Q: The target is MlaB, a STAS-domain component of an ABC-type Mla transporter from Streptomyces, and the binder is a 76-residue minibinder.

Target sequence: MPQGSPSPVNRPNENRSPLTVTVLAGVQGGEDILLLSGRLDVLTMHTLRDYVWYCLSRNQRRIRLDMAGISQCESGALHGVAGLQEGLSAAGGYLRITSASESVREARNAVRLPRDFLG

Starting design: MSSKTLEEALKKAYKVYEKVIKETKDEKDRKLLEKVYNLIVRELEKFENGEPVDEDEAIKVLGKADLVLEVVKLSQ

The two are predicted to dock like this:
Amino acid sequence: MPQGSPSPVNRPNENRSPLTVTVLAGVQGGEDILLLSGRLDVLTMHTLRDYVWYCLSRNQRRIRLDMAGISQCESGALHGVAGLQEGLSAAGGYLRITSASESVREARNAVRLPRDFLG
Amino acid sequence: MSSKTLEEALKKAYKVYEKVIKETKDEKDRKLLEKVYNLIVRELEKFENGEPVDEDEAIKVLGKADLVLEVVKLSQ
Repeated sequence: MPQGSPSPVNRPNENRSPLTVTVLAGVQGGEDILLLSGRLDVLTMHTLRDYVWYCLSRNQRRIRLDMAGISQCESGALHGVAGLQEGLSAAGGYLRITSASESVREARNAVRLPRDFLG
Repeated sequence: MSSKTLEEALKKAYKVYEKVIKETKDEKDRKLLEKVYNLIVRELEKFENGEPVDEDEAIKVLGKADLVLEVVKLSQ
């Protein structure tokens, strides 16, 4: 039993990243799933990039991106996501967005992206 | 991101790609780098020629460039 345990009451800490990414690592020959939650904008894009890099470091270039948990999405950030998508495609993999929140769909509609960006 | 900041980022990517292409012997990797390098050059030419700059396209090119560079780095 741990001694001197910290207080059990823990509210969200403002030091936590406004974007949370959960990795569901795939089996050999499969794909990784990145589950996104929170805010996606130019300031949080680095967090997504870090997790994509983590996939690359494990030699995984097939990535499924679940954006159903994105509650706030800046339209300009989606160009960064499209860049990652194009980079993975060029490298023989893919980044496929399998789910999108209403915020993501609204942000998508506000900018010009390839028609297969979502899907 | 401001137009000046985008131009600076593109110039940095250009210099890195120039060096890495020269150092890369694998044909497949070199071709991939050259394709992206050409995109970077095209974006920079818009600044030089005074053409309208599509900031969204430049952001996309930079993202692609960063990822491709990482993939080639890891394949070494």

How does this design sit on the target?

A: Mainly through its third helix. The binder's Asp56 and Ile59 rest on target His79, while its Lys60 and Lys64 form salt bridges with target Glu86. Further along, binder residues Asp66, Leu67, Glu70, Val71 and Leu74 cover a largely nonpolar patch around target Trp53 and Leu56. All structures and binding effects here are computed predictions, not laboratory measurements.

Q: The first step is A9K, in the binder's first helix, where Ala9 has no lasting contact with the target. What does it do to the predicted strength of the complex?

A: It weakens it greatly, and the binder can no longer be placed reliably. Target contacts don't explain this; perhaps a long, charged lysine disturbs the binder's own fold.

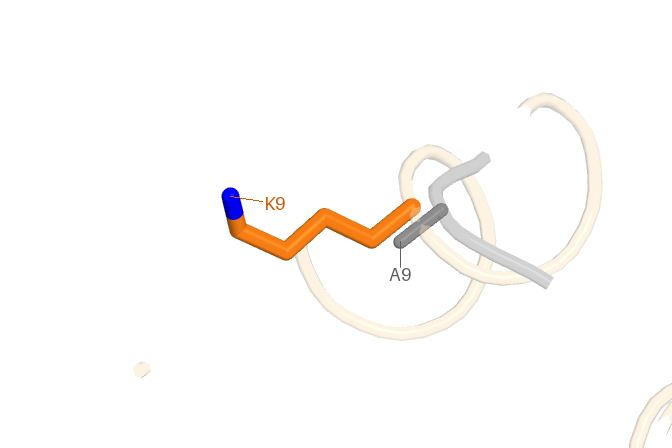
Close-up of A9K, with the old side chain gray and the new one orange; target residues, blue in close-ups, are too distant to appear. These views use one predicted model apiece and draw its polar contacts as dashes; the discussion ignores those that don't recur across predictions.

Q: Binder Asp66 lies against target Trp53, and binder Leu74 against target Leu56. If D66N and L74Y were the only differences from the running best, would predicted binding remain the same?

A: No, it would fall sharply, with no dependable binding mode. Either the lost charge or the bulkier tyrosine could be responsible.

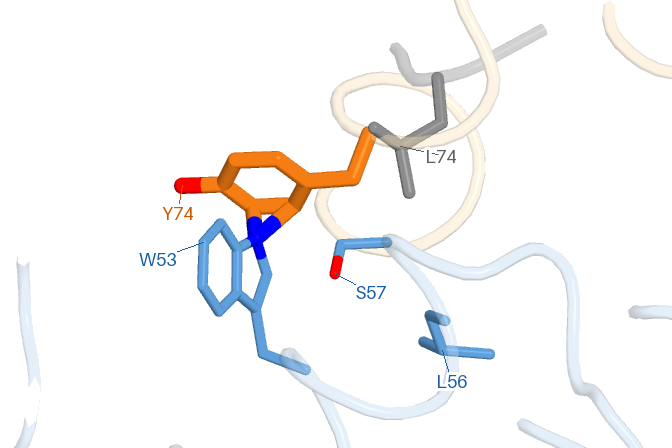
L74Y beside target Trp53, Leu56 and Ser57.

Q: Binder Leu67 nestles among target Trp53, Leu56, Leu84, Gly87 and Leu88, and binder Glu70 touches the first two. Say whether L67F with E70M raises predicted binding.

A: It doesn't; it lowers it steeply, leaving the pose uncertain. A rigid aromatic ring may not fit where leucine does, though the methionine could also contribute.

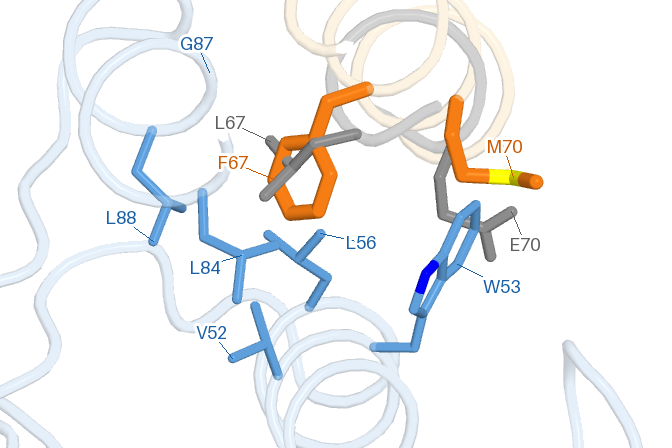
L67F and E70M with target Trp53, Leu56, Leu84 and Leu88.

Q: Binder Asp56 touches and hydrogen-bonds to target His79, while binder Val68 just grazes target Gly87 and Ala90. Is the D56N, V68I variant predicted to bind more tightly or more loosely than the running best?

A: More tightly, so both mutations carry forward. Asn56 stays against target His79 without the hydrogen bond, Ile68 settles onto target Gly87, and binder Leu67 loses touch with target Leu56. Isoleucine's extra carbon may fill space over the glycine, which has no side chain, but the credit cannot be divided between the mutations.

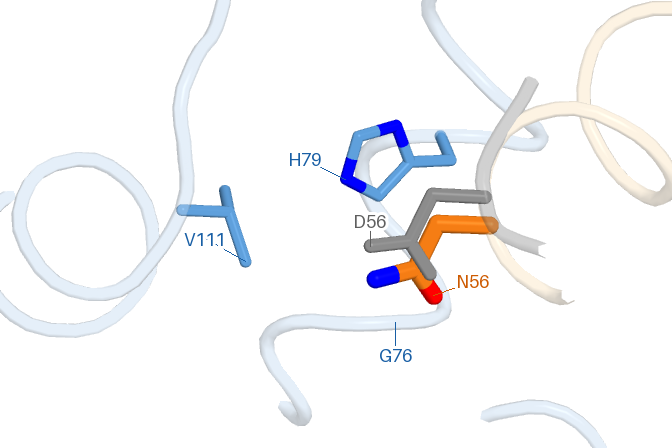
D56N near target Gly76, His79 and Val111.

Q: The binder's Met1, in a loop, only brushes target Val42, and its Ile68 now covers target Gly87. What do M1Y and I68K do to the modelled strength of the complex?

A: They weaken it severely, and no clear pose emerges. Burying lysine's charge against the target helix would plausibly be costly, although the tyrosine's share is unknown.

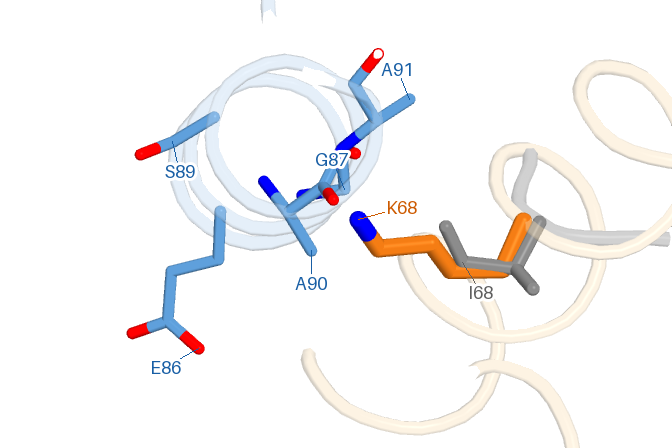
I68K, overlaid on the earlier design's pose, with target Glu86, Gly87 and Ala90.

Q: Binder Asn56 sits on target His79, and binder Asp66 on target Trp53. With N56D and D66N as the only differences, would predicted binding stay the same?

A: No, it would drop a long way, with no trustworthy placement. The swap preserves net charge, which suggests that the location of the charge matters. Aspartate at 56 is compatible with the starting pose, so suspicion falls more on D66N, without proof.

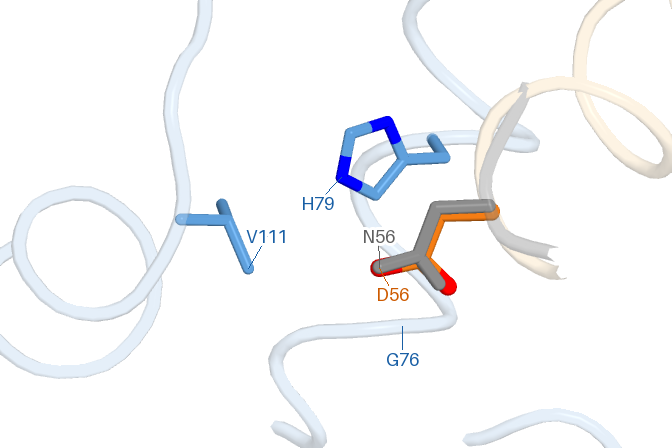
N56D, overlaid on the earlier design's pose, with target Gly76, His79 and Val111.

Q: Binder Met1 skims target Val42, and binder Leu67 meets target Trp53, Leu84, Gly87 and Leu88. Does M1F with L67F raise predicted binding?

A: It doesn't; it lowers it greatly, and the interface is unresolved. Phenylalanine at 67 now fares badly with two different partners, which hints at crowding there.

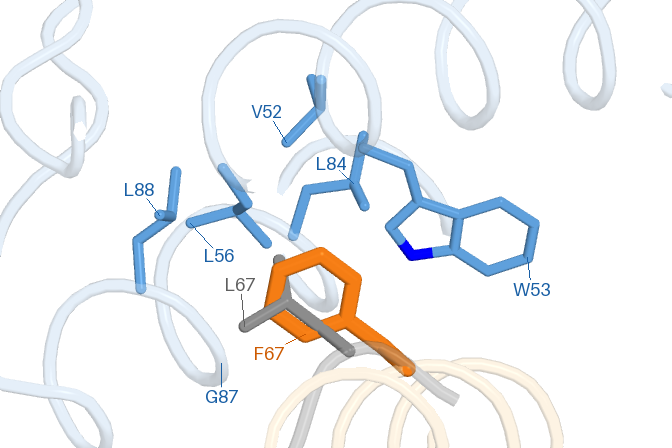
L67F among target Val52, Trp53, Leu56, Leu84 and Leu88.

Q: The binder's Asn56 and Ile59 both lean on target His79. Should the N56F, I59A variant be expected to bind more tightly or more loosely?

A: Far more loosely, with no settled pose in the prediction. Alanine probably gives up packing against the histidine, while phenylalanine may be too large for its place. Either could be enough.

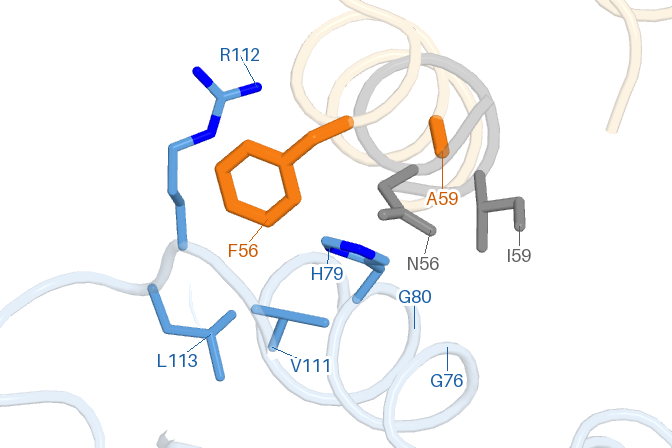
N56F and I59A with target Gly76, His79, Gly80 and Val111.

Q: Binder Lys60 lies across target Ala82 and Gly83 and pairs with Glu86 there. Binder Val71 touches target Leu56 and Ala91. What do K60N and V71D do to predicted binding strength?

A: They reduce it drastically, leaving the binder's position in doubt. Aspartate would bring a charge into a greasy contact, and asparagine cannot keep the salt bridge, so both are possible causes.

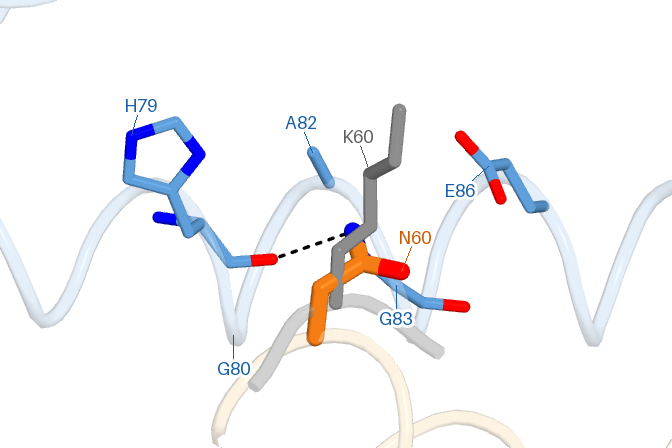
K60N beside target Ala82, Gly83 and Glu86.

Q: Binder Lys64 forms a salt bridge with target Glu86, and binder Ile68 rests on target Gly87. Would computed binding be unchanged by K64V and I68A?

A: No, it would be much weaker, with no reliable arrangement of the chains. Both side chains get shorter, presumably sacrificing a charge pair and nonpolar packing at once.

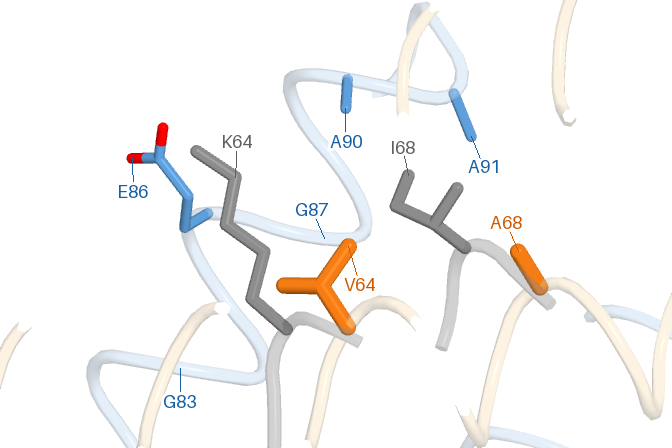
K64V and I68A with target Gly83, Glu86, Gly87 and Ala90.

Q: Leu32, in the binder's second helix, contacts target Ala90. Say whether L32I raises predicted binding.

A: It doesn't; it lowers it sharply, and the pose becomes uncertain. The two residues have the same size, so shape is the likely issue. Isoleucine branches next to the backbone, which may spoil packing against the target or within the binder.

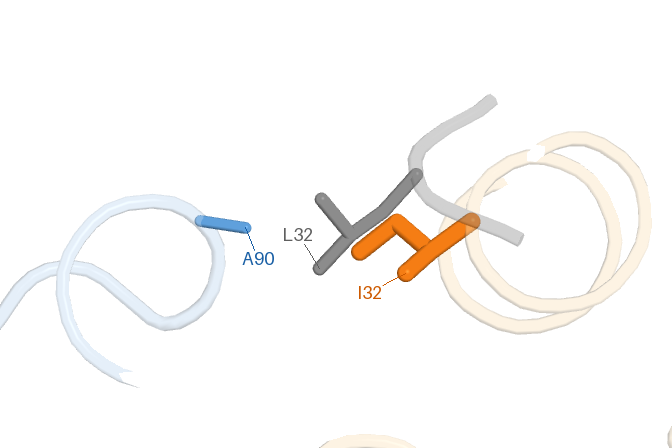
L32I next to target Ala90.

Q: Ala58 is in the binder's third helix but makes no consistent target contact. Is the A58I variant predicted to bind more tightly or more loosely?

A: More tightly, and it becomes the running best. Ile58 doesn't engage the target either, but binder Leu74 now reaches target Ser57. The effect seems indirect, perhaps through firmer packing within the binder that steadies this helix.

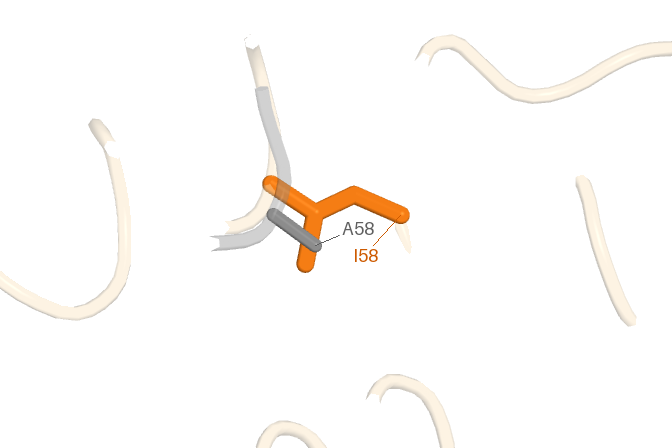
A58I, with no target residue near enough to be drawn.

Q: Lys31, in the binder's second helix, has no regular contact with the target. What does K31R do to the predicted strength of the complex?

A: Nothing notable, so Lys31 stays. Arginine also finds no steady target partner, and keeping a positive charge away from the interface probably changes little.

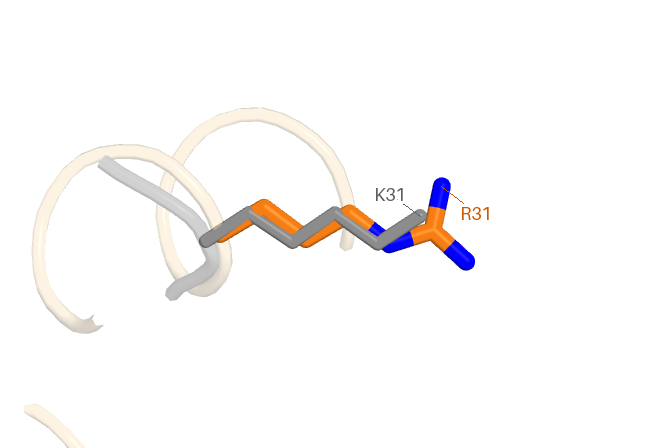
K31R, with no target residue within drawing range.

Q: Binder Ile59 presses against target His79. If I59Y were the only difference from the running best, would predicted binding remain the same?

A: No, it would decrease greatly, with no credible pose. The space against the target helix may be too shallow for tyrosine's ring.

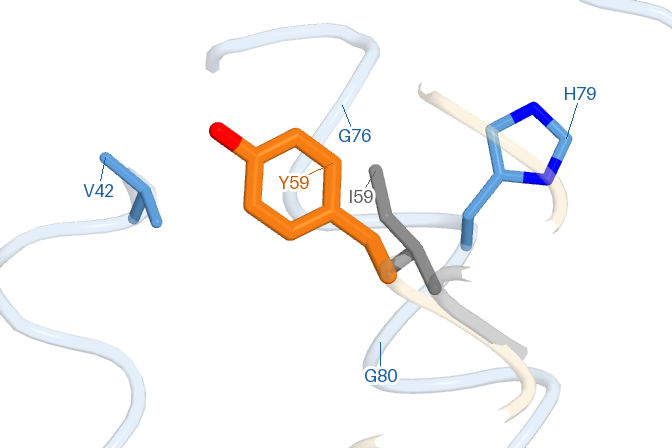
I59Y with target Val42, Gly76, His79 and Gly80.

Q: Binder Leu32 touches target Ala90. Binder Asp66 lies on target Trp53 and now also makes a salt bridge with target Arg49. Does L32E with D66M raise predicted binding?

A: It doesn't; it lowers it steeply, and the binding mode is unclear. A nonpolar contact gains a charge while a salt bridge loses one, and either mismatch could account for the drop.

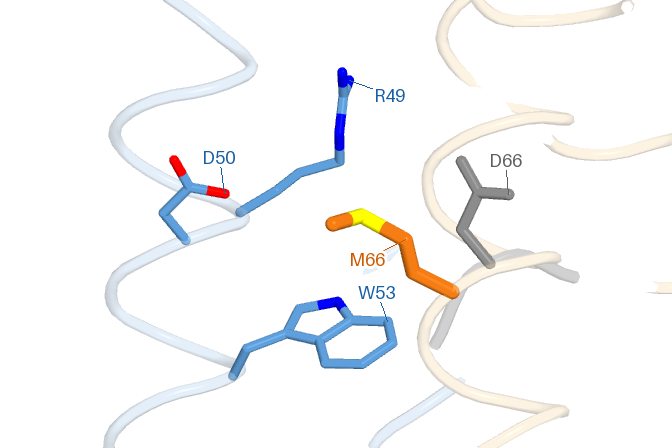
D66M near target Arg49, Asp50 and Trp53.

Q: Binder Lys60 spans target Ala82, Gly83 and Glu86, and binder Leu67 contacts target Trp53, Leu84, Gly87 and Leu88. Is the K60L, L67V variant modelled as binding more tightly or more loosely?

A: Neither; it is predicted to bind about as well, and is not kept. Both new residues retain those neighbors, though the salt bridge at 60 goes. Binder Lys64 gains a backbone-to-backbone hydrogen bond with target Gly83, binder Ile68 reaches target Ala90, and binder Leu74 leaves target Ser57. The charge at 60 seems dispensable, unless the other changes offset its loss.

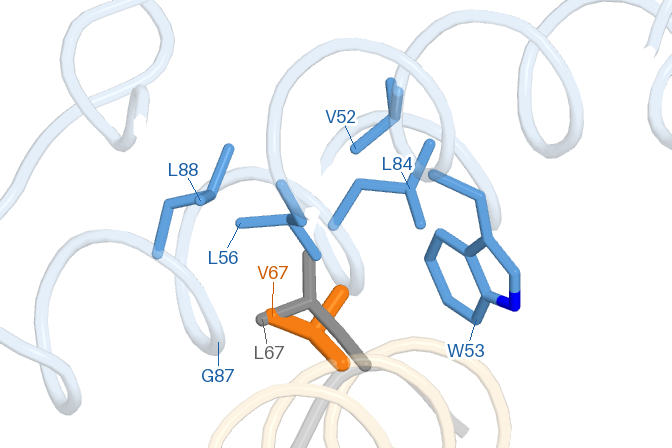
L67V among target Trp53, Leu84, Gly87 and Leu88.

Q: Binder Asp66 pairs with target Arg49 and touches Trp53, which also lines the target patch under binder Leu67. What do D66L and L67F do to predicted binding strength?

A: They weaken it severely, and no pose is convincing. More nonpolar bulk apparently cannot make up for a lost salt bridge, a poor fit, or both.

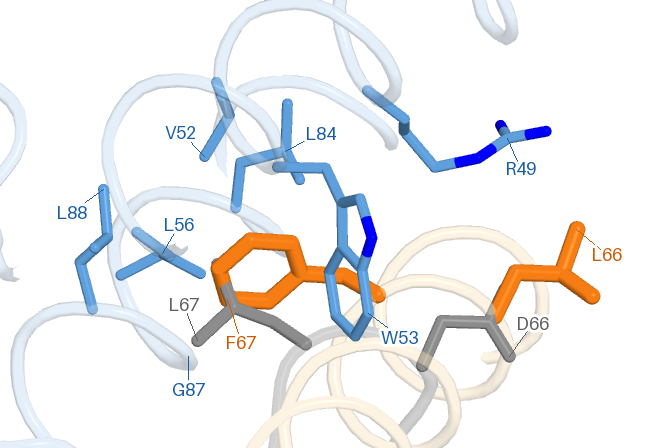
L67F and D66L with target Arg49, Trp53, Leu56 and Leu84.

Q: Binder Ile59 meets target His79, and binder Glu70 lies along target Trp53 and Leu56. With I59V and E70D, would predicted binding remain the same?

A: Yes, roughly, so the running best stands. Val59 still touches target His79, while Asp70 keeps only target Trp53. That tryptophan loses binder Asp66 and Leu67 but picks up binder Leu74. Both mutations trim a carbon while preserving chemical character, which may be why they are tolerated.

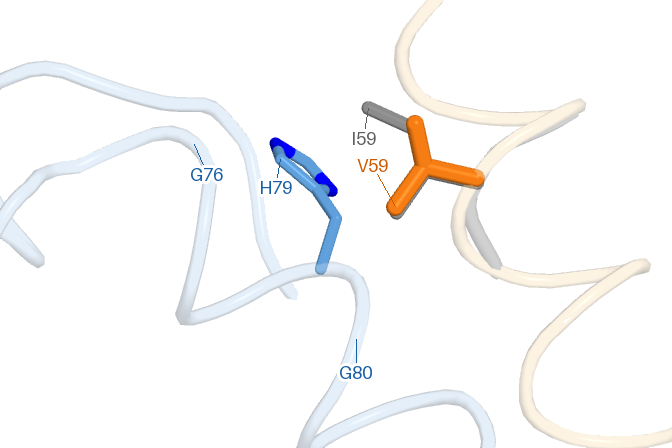
I59V beside target Gly76, His79 and Gly80.

Q: Binder Leu67 sits against target Trp53, Leu84, Gly87 and Leu88, while binder Ser75 has no stable target contact. Say whether L67I with S75N raises predicted binding.

A: It does, and both are kept. Ile67 trades target Trp53 for Val52 and Leu56 while holding its other contacts, and Asn75 hydrogen-bonds to target Arg61. Binder Met1 closes onto target Val42, and hydrogen bonds involving backbone link binder Lys64 to target Gly83 and binder Asp66 to target Trp53. A better nonpolar fit and the new polar contact may both help.

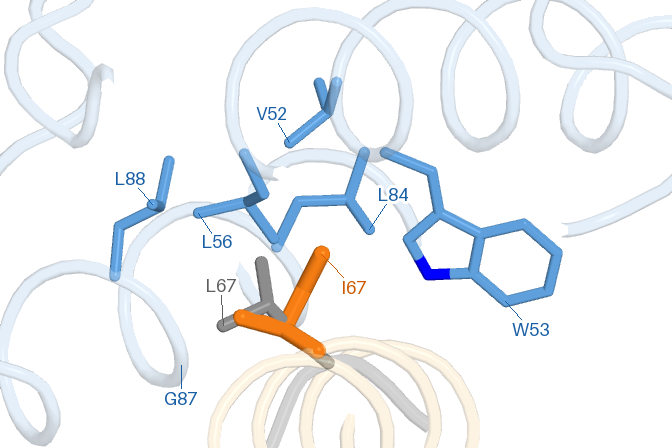
L67I among target Val52, Leu56, Leu84, Gly87 and Leu88.

Q: Which design is best overall?

A: The one carrying D56N, A58I, L67I, V68I and S75N. It is predicted to bind far better than the starting design, with a confidently modelled interface.

Final design: MSSKTLEEALKKAYKVYEKVIKETKDEKDRKLLEKVYNLIVRELEKFENGEPVDENEIIKVLGKADIILEVVKLNQ

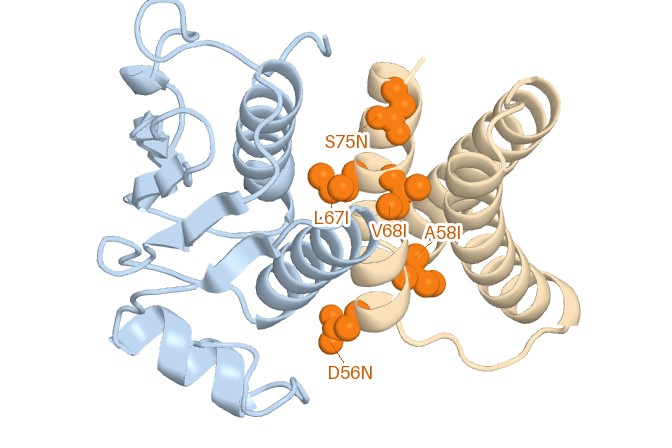
The whole final complex, with the target pale blue, the binder pale orange and the side chains that differ from the start as orange spheres.

Q: What does this target want from a binder?

A: The predictions favor a helix that lays medium-sized aliphatic side chains, at binder positions 67, 68, 71 and 74, over the target surface around Val52, Leu56, Leu84, Gly87 and Leu88. Beside target His79 they favor isoleucine or perhaps valine at binder 59, with asparagine at 56 in the best design. Binder Leu32 is worth preserving, and isoleucine at 58 helps without a steady target contact.

Around that core, the favored design pairs binder Asp66 with target Arg49, binder Lys64 with target Glu86, and binder Asn75 with target Arg61. Binder positions 60 and 70 appear more forgiving.

The clearest mutations to avoid are A9K, L32I and I59Y, each predicted to be very damaging alone. The predictions also disfavor phenylalanine at 67, a charge at 68 or 71, and replacing Asp66, though that evidence comes only from paired mutations.